# Fitting a minibinder to the strand edge of PqqD

An exposed β-strand poses a particular chemical problem. Its backbone amides and carbonyls are content in water, so a binder must offer them well-aligned hydrogen bonds while also accommodating the surrounding side chains. On PqqD, a bacterial peptide chaperone in pyrroloquinoline quinone biosynthesis, such a strand lies beside a helix bearing both hydrophobic and charged groups.

The target sequence is: MNRPQRNTAIVWRHEAGRERELLAAQQQGEDISEGGTVILVHQGTMHQLNLLGGEIWLRCDGERSLEQIINELAGEYEVDRGELEQDVRDFVADLEQRGWLIDG

The starting 90-residue minibinder is: MKEEHRKYVDKIIGILRENIEEMSGPWYGMILLLPKESLIEYYGVPEEEVEEVKEELKEAVKEYIEKHGEEFKKVEVEIEEDVIILRKKR

Predicted starting complex, target first:
Amino acid sequence: MNRPQRNTAIVWRHEAGRERELLAAQQQGEDISEGGTVILVHQGTMHQLNLLGGEIWLRCDGERSLEQIINELAGEYEVDRGELEQDVRDFVADLEQRGWLIDG
Amino acid sequence: MKEEHRKYVDKIIGILRENIEEMSGPWYGMILLLPKESLIEYYGVPEEEVEEVKEELKEAVKEYIEKHGEEFKKVEVEIEEDVIILRKKR
Repeated sequence: MNRPQRNTAIVWRHEAGRERELLAAQQQGEDISEGGTVILVHQGTMHQLNLLGGEIWLRCDGERSLEQIINELAGEYEVDRGELEQDVRDFVADLEQRGWLIDG
Repeated sequence: MKEEHRKYVDKIIGILRENIEEMSGPWYGMILLLPKESLIEYYGVPEEEVEEVKEELKEAVKEYIEKHGEEFKKVEVEIEEDVIILRKKR
């Protein structure tokens, strides 16, 4: 997949109100992601992305190549670039297999 | 479990199997939604059978995870009244 694009048939949200609930749970010691929470809803199941997954998903606009997505994220996060590249490529391939990303 | 409910169990186990790989990389987890509305709409459970089927689904998921523990060794599972939550282990 060269320029991944979100399939518009997939319902998803970035949840600000949910974020307040997650922060309260985290304060009580629960391992719930906050900020950048993206939730995909498919067939009665909520699929929650971590911060990195949400950032990848948001950049899948049909205009960015995988290399551009990787470069942008490498500039924003203190992670090994090789590890980041593997994570991005694996995630996009997984979502392509599900039909949630299409080739732009 | 009632024999006529086997189809609902097969469906939730199928969802679980198809999505277990979500517990890696950029994924945080998944939530299987079991409130009345979801069971009616997505599983086709008759309204009068929802509470019985809900408990059967939770038990079936527990048993499946226990039987297939190797597949879930990196996953934490929490079963609540209306949801089953799967998260990547730290």

All structures and outcomes here are computed, with each verdict resting on a prediction model's interface score rather than an experiment.

In the starting complex, the binder's first strand pairs with the target through backbone hydrogen bonds: binder Tyr28 and Gly29 with target Gln48, binder Ile31 with target Met46, and binder Leu33 with target Gly44. The preceding binder loop sets Pro26 and Trp27 against the target's strand and helices. Each mutant is compared with the parent sequence, meaning the best design up to that point.

## The scaffold and the loop's aromatic side chain

The first mutant has isoleucine in place of Arg87, in the binder's third strand, and it comes out behind in the prediction. Arg87 has no consistent contact with the target, and the mutant cannot be placed reliably on PqqD, so contacts do not explain the result. Arginine stays.

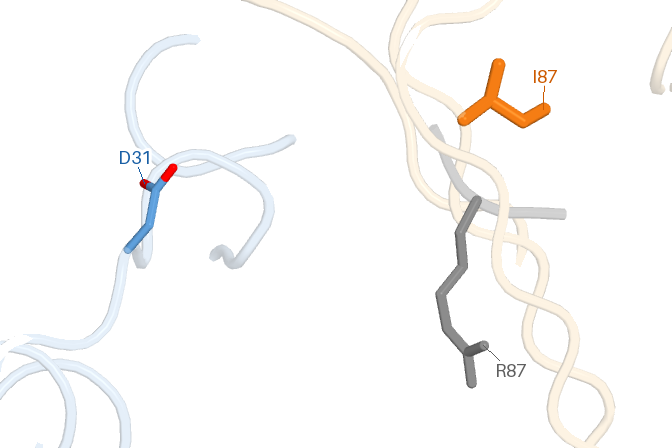
Isoleucine (orange, the new side chain) in place of binder Arg87 (gray, the old one), with target Asp31 in blue. The close-ups each come from a single predicted structure, whose polar contacts are dashed; the text goes by what most predictions agree on, which may be fewer bonds.

Aspartate in place of Trp27, in the binder loop, is predicted to be damaging. The tryptophan rests against target His47, Leu49, Phe91, Leu95, Arg98 and Trp100 and forms a hydrogen bond with Asp94. With aspartate, the model finds no convincing complex. A small, charged side chain probably cannot cover this largely hydrophobic pocket, and it may also repel target Asp94.

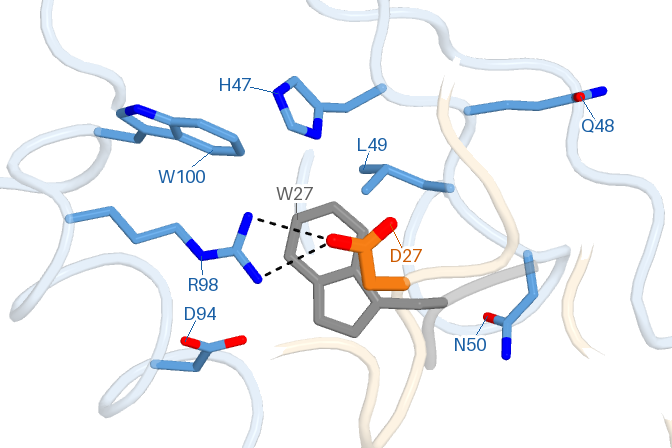
Aspartate in place of binder Trp27, with target residues including His47, Leu49, Asp94, Arg98 and Trp100.

## The paired strand and its surroundings

Histidine in place of Asn19, on the binder's first helix, leaves computed binding about level. Asparagine hydrogen-bonds to target Arg98, whereas histidine lies against target His47 and bonds to it instead. One polar contact seems to stand in for another, and the parent sequence keeps Asn19.

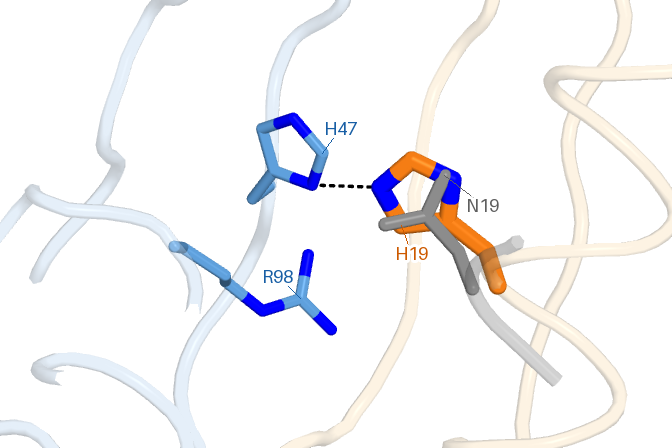
Histidine in place of binder Asn19, with target His47 and Arg98.

The next mutant combines histidine in place of Pro26, serine in place of Met30 and isoleucine in place of Leu33. It is inferior by the score. In the parent sequence, Pro26 makes a backbone hydrogen bond with target Asn50 and touches Gly53, Ile56 and Phe91. Along the binder strand, Met30 meets target Thr45, and Leu33 meets target Gly44 and Met46. The mutant has no dependable docked arrangement, and any of the three substitutions could be responsible.

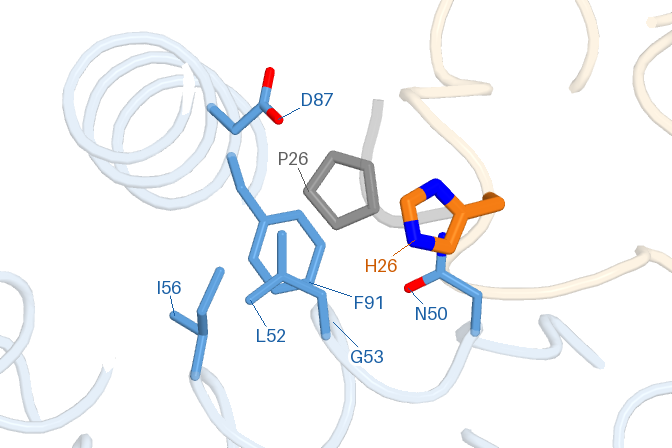
Histidine in place of binder Pro26, overlaid on the parent's pose, with target residues including Asn50, Gly53, Ile56 and Phe91.

With proline in place of Gly29, in the binder's first strand, computed binding goes down. Glycine pairs with the backbone of target Gln48, while the proline mutant's position on the target is uncertain. Proline has no amide hydrogen to donate and its ring restricts the backbone, so it probably disrupts the strand pairing.

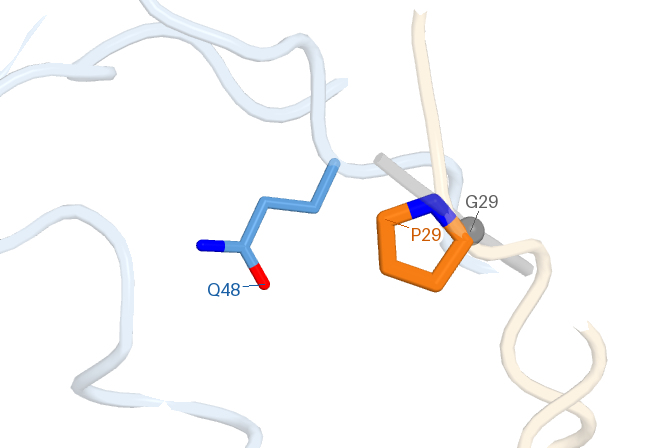
Proline in place of binder Gly29, with target Gln48.

Threonine in place of Ile15, on the binder's first helix, is predicted to be tolerated. Either residue only grazes target Thr45, which may be why the change in polarity matters little. Elsewhere, binder Ile31 gains contact with target Gln48, while the hydrogen bonds from binder Asn19 to target Arg98 and from binder Trp27 to target Asp94 disappear. With no net benefit, Ile15 is retained.

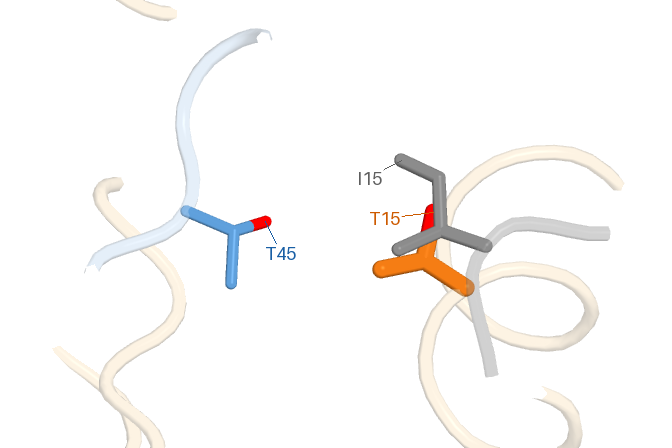
Threonine in place of binder Ile15, with target Thr45.

A mutant carrying aspartate in place of Glu22, arginine in place of Tyr42 and histidine in place of Arg87 is predicted to bind worse. Beforehand, Glu22 on the binder's first helix just reaches target Arg98, Tyr42 on the second helix covers target Gln43 and Gly44, and Arg87 has no regular partner. Afterward, the modelled complex is too uncertain to read, and the three effects cannot be separated.

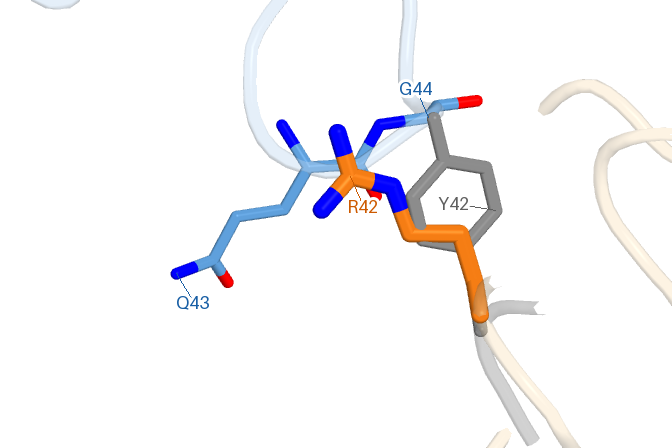
Arginine in place of binder Tyr42, with target Gln43 and Gly44.

Glutamine in place of Tyr28, at the start of the binder's first strand, comes out ahead in the prediction. It preserves the backbone bond with target Gln48 and the packing against Gln48 and Asn50, and it adds contact with Glu34 in a target loop. A flexible amide plausibly suits these polar neighbours better than a bulky ring does. Gln28 becomes part of the parent sequence.

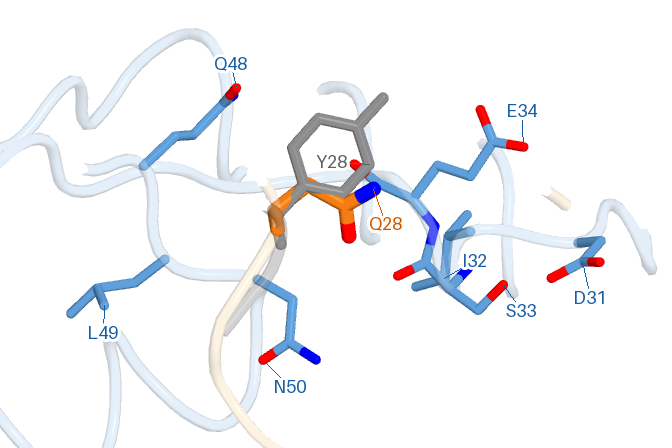
Glutamine in place of binder Tyr28, with target residues including Glu34, Gln48 and Asn50.

## The pocket and its charged rim

Glutamate in place of Pro26, in the binder loop, lowers computed binding. The backbone bond with target Asn50 and the contact with Phe91 survive, and glutamate adds a further hydrogen bond to Asn50 and contact with Leu52. However, its carboxylate sits near target Asp87, and binder Gly25 loses its backbone bond to target Asn50. Repulsion between the two acids may outweigh the added contacts, and proline is kept.

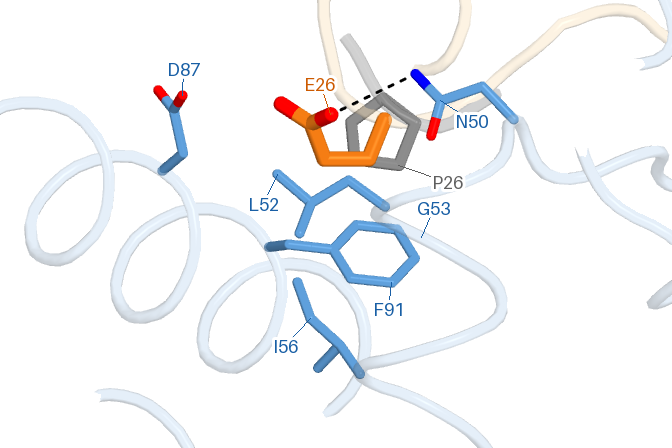
Glutamate in place of binder Pro26, with target residues including Asn50, Leu52, Asp87 and Phe91.

Together, glutamine in place of Ile15, arginine in place of Glu22 and methionine in place of Gln28 come out behind in the prediction. In the parent's model, binder Glu22 forms a salt bridge with target Arg98 while lying near the like-charged Asp94. Arginine reverses this, pairing with Asp94 but pressing against Arg98. Binder Gln15 only brushes target Gln43 and Thr45. Binder Met28 keeps glutamine's contacts and adds target Gly35 and Leu49, while binder Trp27 picks up target Leu40. Broader contact thus does not ensure a better prediction, though no single substitution can be blamed.

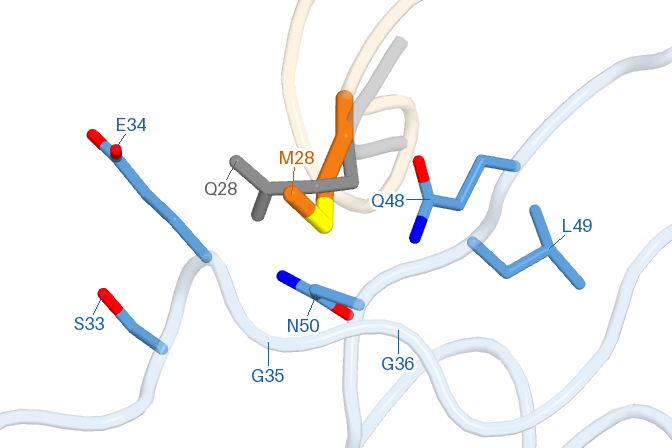
Methionine in place of binder Gln28, with target residues including Glu34, Gly35, Gln48, Leu49 and Asn50.

Phenylalanine in place of Trp27 is about equal to the parent sequence by the score. The smaller ring still meets target His47, Leu49, Phe91 and Trp100, but gives up Leu95, Arg98 and the hydrogen bond to Asp94. Binder Gly25 also loses its bond to target Asn50. Set beside the aspartate mutant, this suggests that the pocket favors an aromatic ring without requiring all of tryptophan's bulk. The substitution is not carried forward.

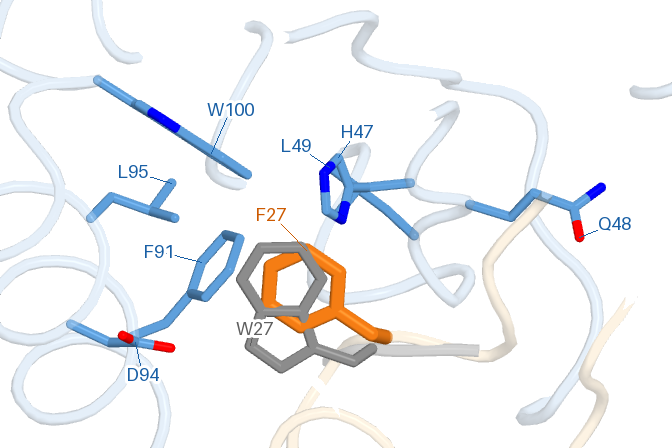
Phenylalanine in place of binder Trp27, with target residues including His47, Leu49, Phe91 and Trp100.

Tyrosine in place of Trp27 is predicted to bind better. It lies against target His47, Leu49 and Phe91 and retains a hydrogen bond to Asp94, although it no longer packs against Leu95, Arg98 or Trp100. Nearby, binder Pro26 gains contact with target Gly53, and binder Gly25 loses its bond to target Asn50. Tyrosine may succeed by combining a compact ring, like phenylalanine's, with a hydrogen-bond donor, which tryptophan also has. The parent sequence now carries Tyr27 and Gln28.

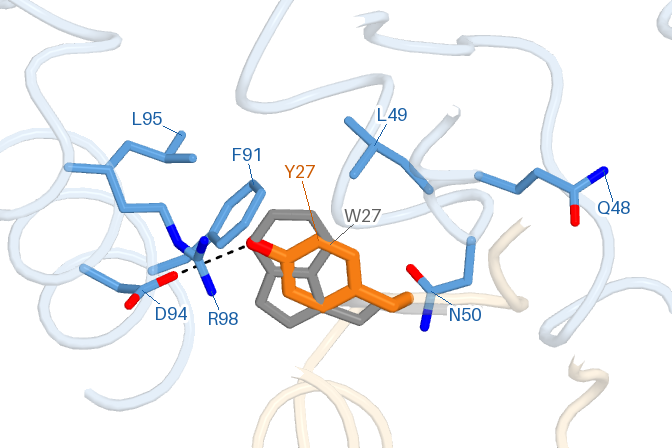
Tyrosine in place of binder Trp27, with target residues including Leu49, Phe91 and Asp94.

Computed binding falls with phenylalanine in place of Glu22, on the binder's first helix. In the current parent, glutamate touches and hydrogen-bonds to target His47 and forms a salt bridge with Arg98. Phenylalanine instead rests against target Asp94, and binder Tyr27 loses contact with target His47. A nonpolar ring appears poorly matched to this charged rim, so Glu22 remains.

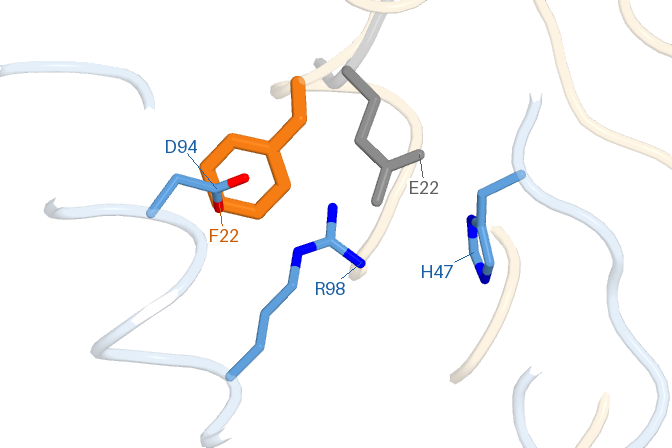
Phenylalanine in place of binder Glu22, with target His47, Asp94 and Arg98.

Methionine in place of Pro26 makes little difference to the prediction. It keeps the backbone bond with target Asn50 and the contacts with Gly53 and Phe91, and extends to Leu52 and Asp87. Unlike glutamate, it approaches Asp87 without a charge, which fits the repulsion proposed earlier. Binder Gly25 and Tyr27 gain hydrogen bonds to target Asn50 and Arg98, respectively. Meanwhile, binder Glu22 loses its hydrogen bond to target His47 and its salt bridge with Arg98, and ends up near Asp94. These gains and losses may cancel, and the parent sequence is unchanged.

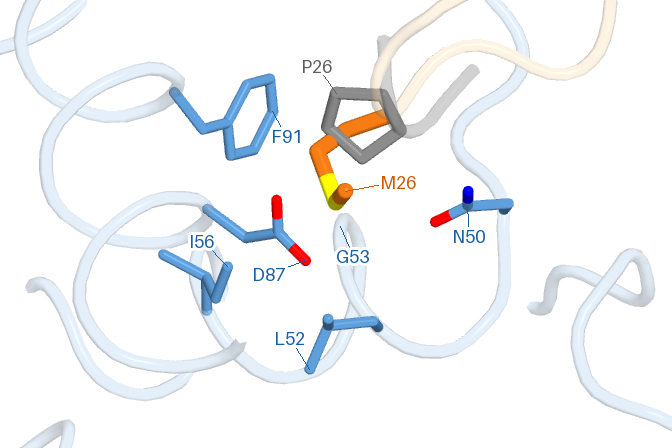
Methionine in place of binder Pro26, with target residues including Asn50, Leu52, Gly53, Asp87 and Phe91.

## The loop, the strand and the flanking helices

Another mutant has asparagine in place of Ser24, phenylalanine in place of Met30 and phenylalanine in place of Tyr42. The combination is predicted to be advantageous. Binder position 24, at the end of the first helix, has no lasting target contact before or after. In the parent, Met30 only skims target Thr45, Met46 and Gln48, whereas Phe30 settles against Thr45. Binder Phe42 covers target Gln43 and Gly44 as tyrosine does, and binder Ile31 loses its packing against target Met46. Firmer packing at position 30 is one possible reason, but no mutant tests it alone. All three substitutions enter the parent sequence.

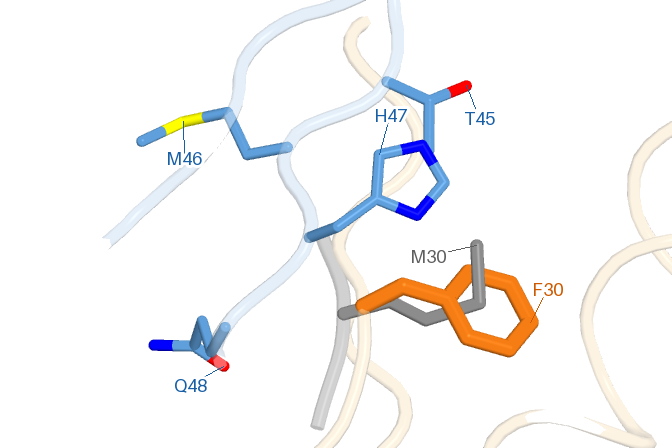
Phenylalanine in place of binder Met30, with target Thr45, Met46, His47 and Gln48.

With serine in place of Pro26, phenylalanine in place of Tyr27 and tyrosine in place of Phe42, computed binding goes down sharply. Serine keeps the backbone bond with target Asn50 and contact with Phe91, but loses Gly53. Binder Phe27 gives up target Phe91 and the hydrogen bond to Asp94, while gaining Leu95, Arg98 and Trp100. Position 42 keeps the same partners. Among other shifts, binder Asn19 moves its hydrogen bond from target Arg98 to His47. Since Phe27 is tolerated in an earlier parent, altering two adjacent loop residues at once may be what costs so much, although the individual effects remain unresolved.

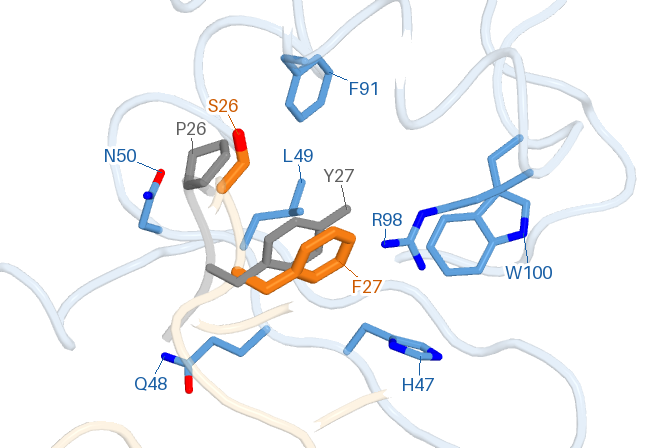
Phenylalanine in place of binder Tyr27 and serine in place of Pro26, with target residues including His47, Leu49, Asn50 and Phe91.

Glutamate in place of Ile31, leucine in place of Phe42 and alanine in place of Arg90 give a mutant that is inferior by the score. Binder Glu31 maintains backbone pairing with target Met46 but loses isoleucine's contact with Gln48. Binder Leu42 reaches target Gln43 but no longer Gly44, and the terminal position 90 has no stable target contact either way. Binder Phe30 gains target His47, while binder Glu22 stops packing against it and binder Asn19 loses its bond to target Arg98. Thinner hydrophobic cover along the strand could explain the decline, and none of the substitutions is kept.

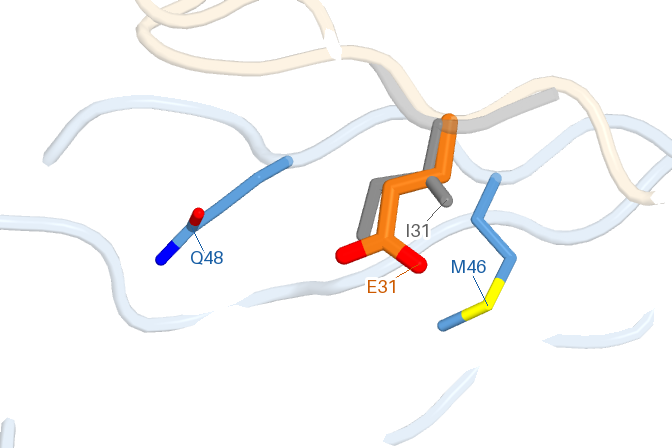
Glutamate in place of binder Ile31, with target Met46 and Gln48.

Serine in place of Gly25, in the binder loop, comes out far behind in the prediction. Both residues make only glancing contact with target Asn50, so the local contacts offer no explanation. Farther away, binder Glu22 and Tyr27 both lose their hold on target His47, although binder Ile31 gains packing against target Met46. Glycine can adopt backbone angles that are unfavorable for other residues, and the loop may need that freedom to position its neighbours.

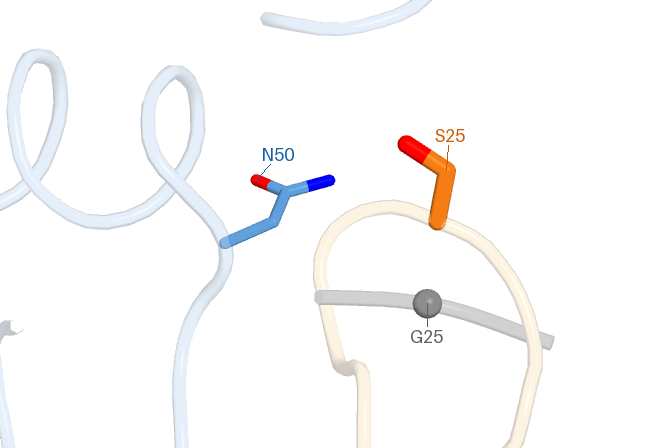
Serine in place of binder Gly25, with target Asn50.

Combining leucine in place of Ile15, serine in place of Asn19 and asparagine in place of Ile31 is predicted to be severely damaging. Binder position 15 stays at the fringe of target Thr45, but the shorter Ser19 loses the hydrogen bond to target Arg98. Binder Asn31 keeps its backbone pairing, with its packing shifted from target Gln48 to Met46. Binder Glu22 loses its contacts with target His47 and its packing on Arg98, and comes close to the like-charged Asp94. New contacts from binder Phe30 to target His47 and from binder Leu32 to target Thr45 evidently do not compensate. Both the disturbed rim and the polar residue on the strand may contribute.

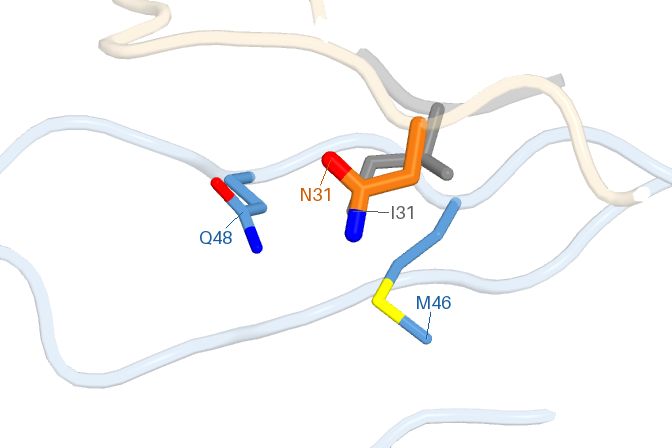
Asparagine in place of binder Ile31, with target Met46 and Gln48.

## The whole interface

The best design overall has asparagine in place of Ser24, tyrosine in place of Trp27, glutamine in place of Tyr28, and phenylalanine in place of both Met30 and Tyr42. It is predicted to bind far better than the starting design, and its interface is modelled with confidence.

Its sequence is: MKEEHRKYVDKIIGILRENIEEMNGPYQGFILLLPKESLIEFYGVPEEEVEEVKEELKEAVKEYIEKHGEEFKKVEVEIEEDVIILRKKR

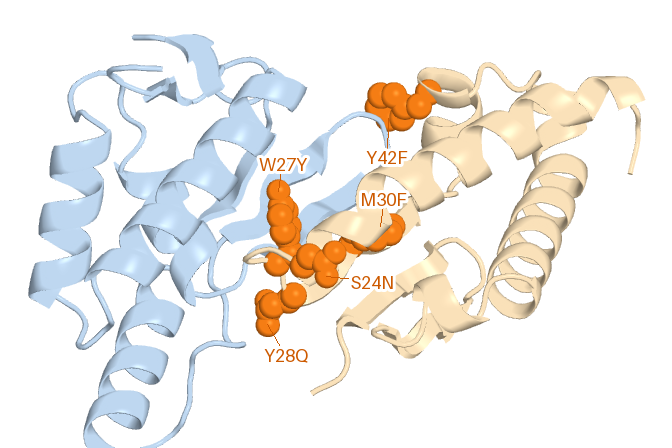
The whole final complex, with the target in pale blue, the binder in pale orange and the side chains that differ from the start as orange spheres.

The predictions favor a binder that pairs its backbone with target Gly44, Met46, Gln48 and Asn50, here through binder positions 33, 31, 29, 28 and 26. Along that strand they favor glutamine at 28, which in the final model also hydrogen-bonds to the backbone of target Glu34, and they reject proline in place of Gly29. The best design covers the target's strand and adjoining loop with hydrophobic side chains at binder positions 30, 31, 33 and 42, although the evidence for these comes only from combined substitutions.

In the binder loop, the predictions favor glycine at 25, a nonpolar residue such as proline or methionine at 26, and an aromatic ring at 27. Tyrosine does best of those tried, packing against target His47, Leu49 and Phe91 while hydrogen-bonding to Asp94. At the rim, they favor polar partners for target His47 and Arg98: glutamate at binder position 22, and asparagine or histidine at 19.

The substitutions to avoid, by these predictions, include acidic residues at binder positions 26 and 27, a nonpolar ring at 22, and even a side chain as small as serine's at 25. Positions outside the interface also deserve care, since isoleucine in place of binder Arg87 lowers computed binding with no contact to account for it.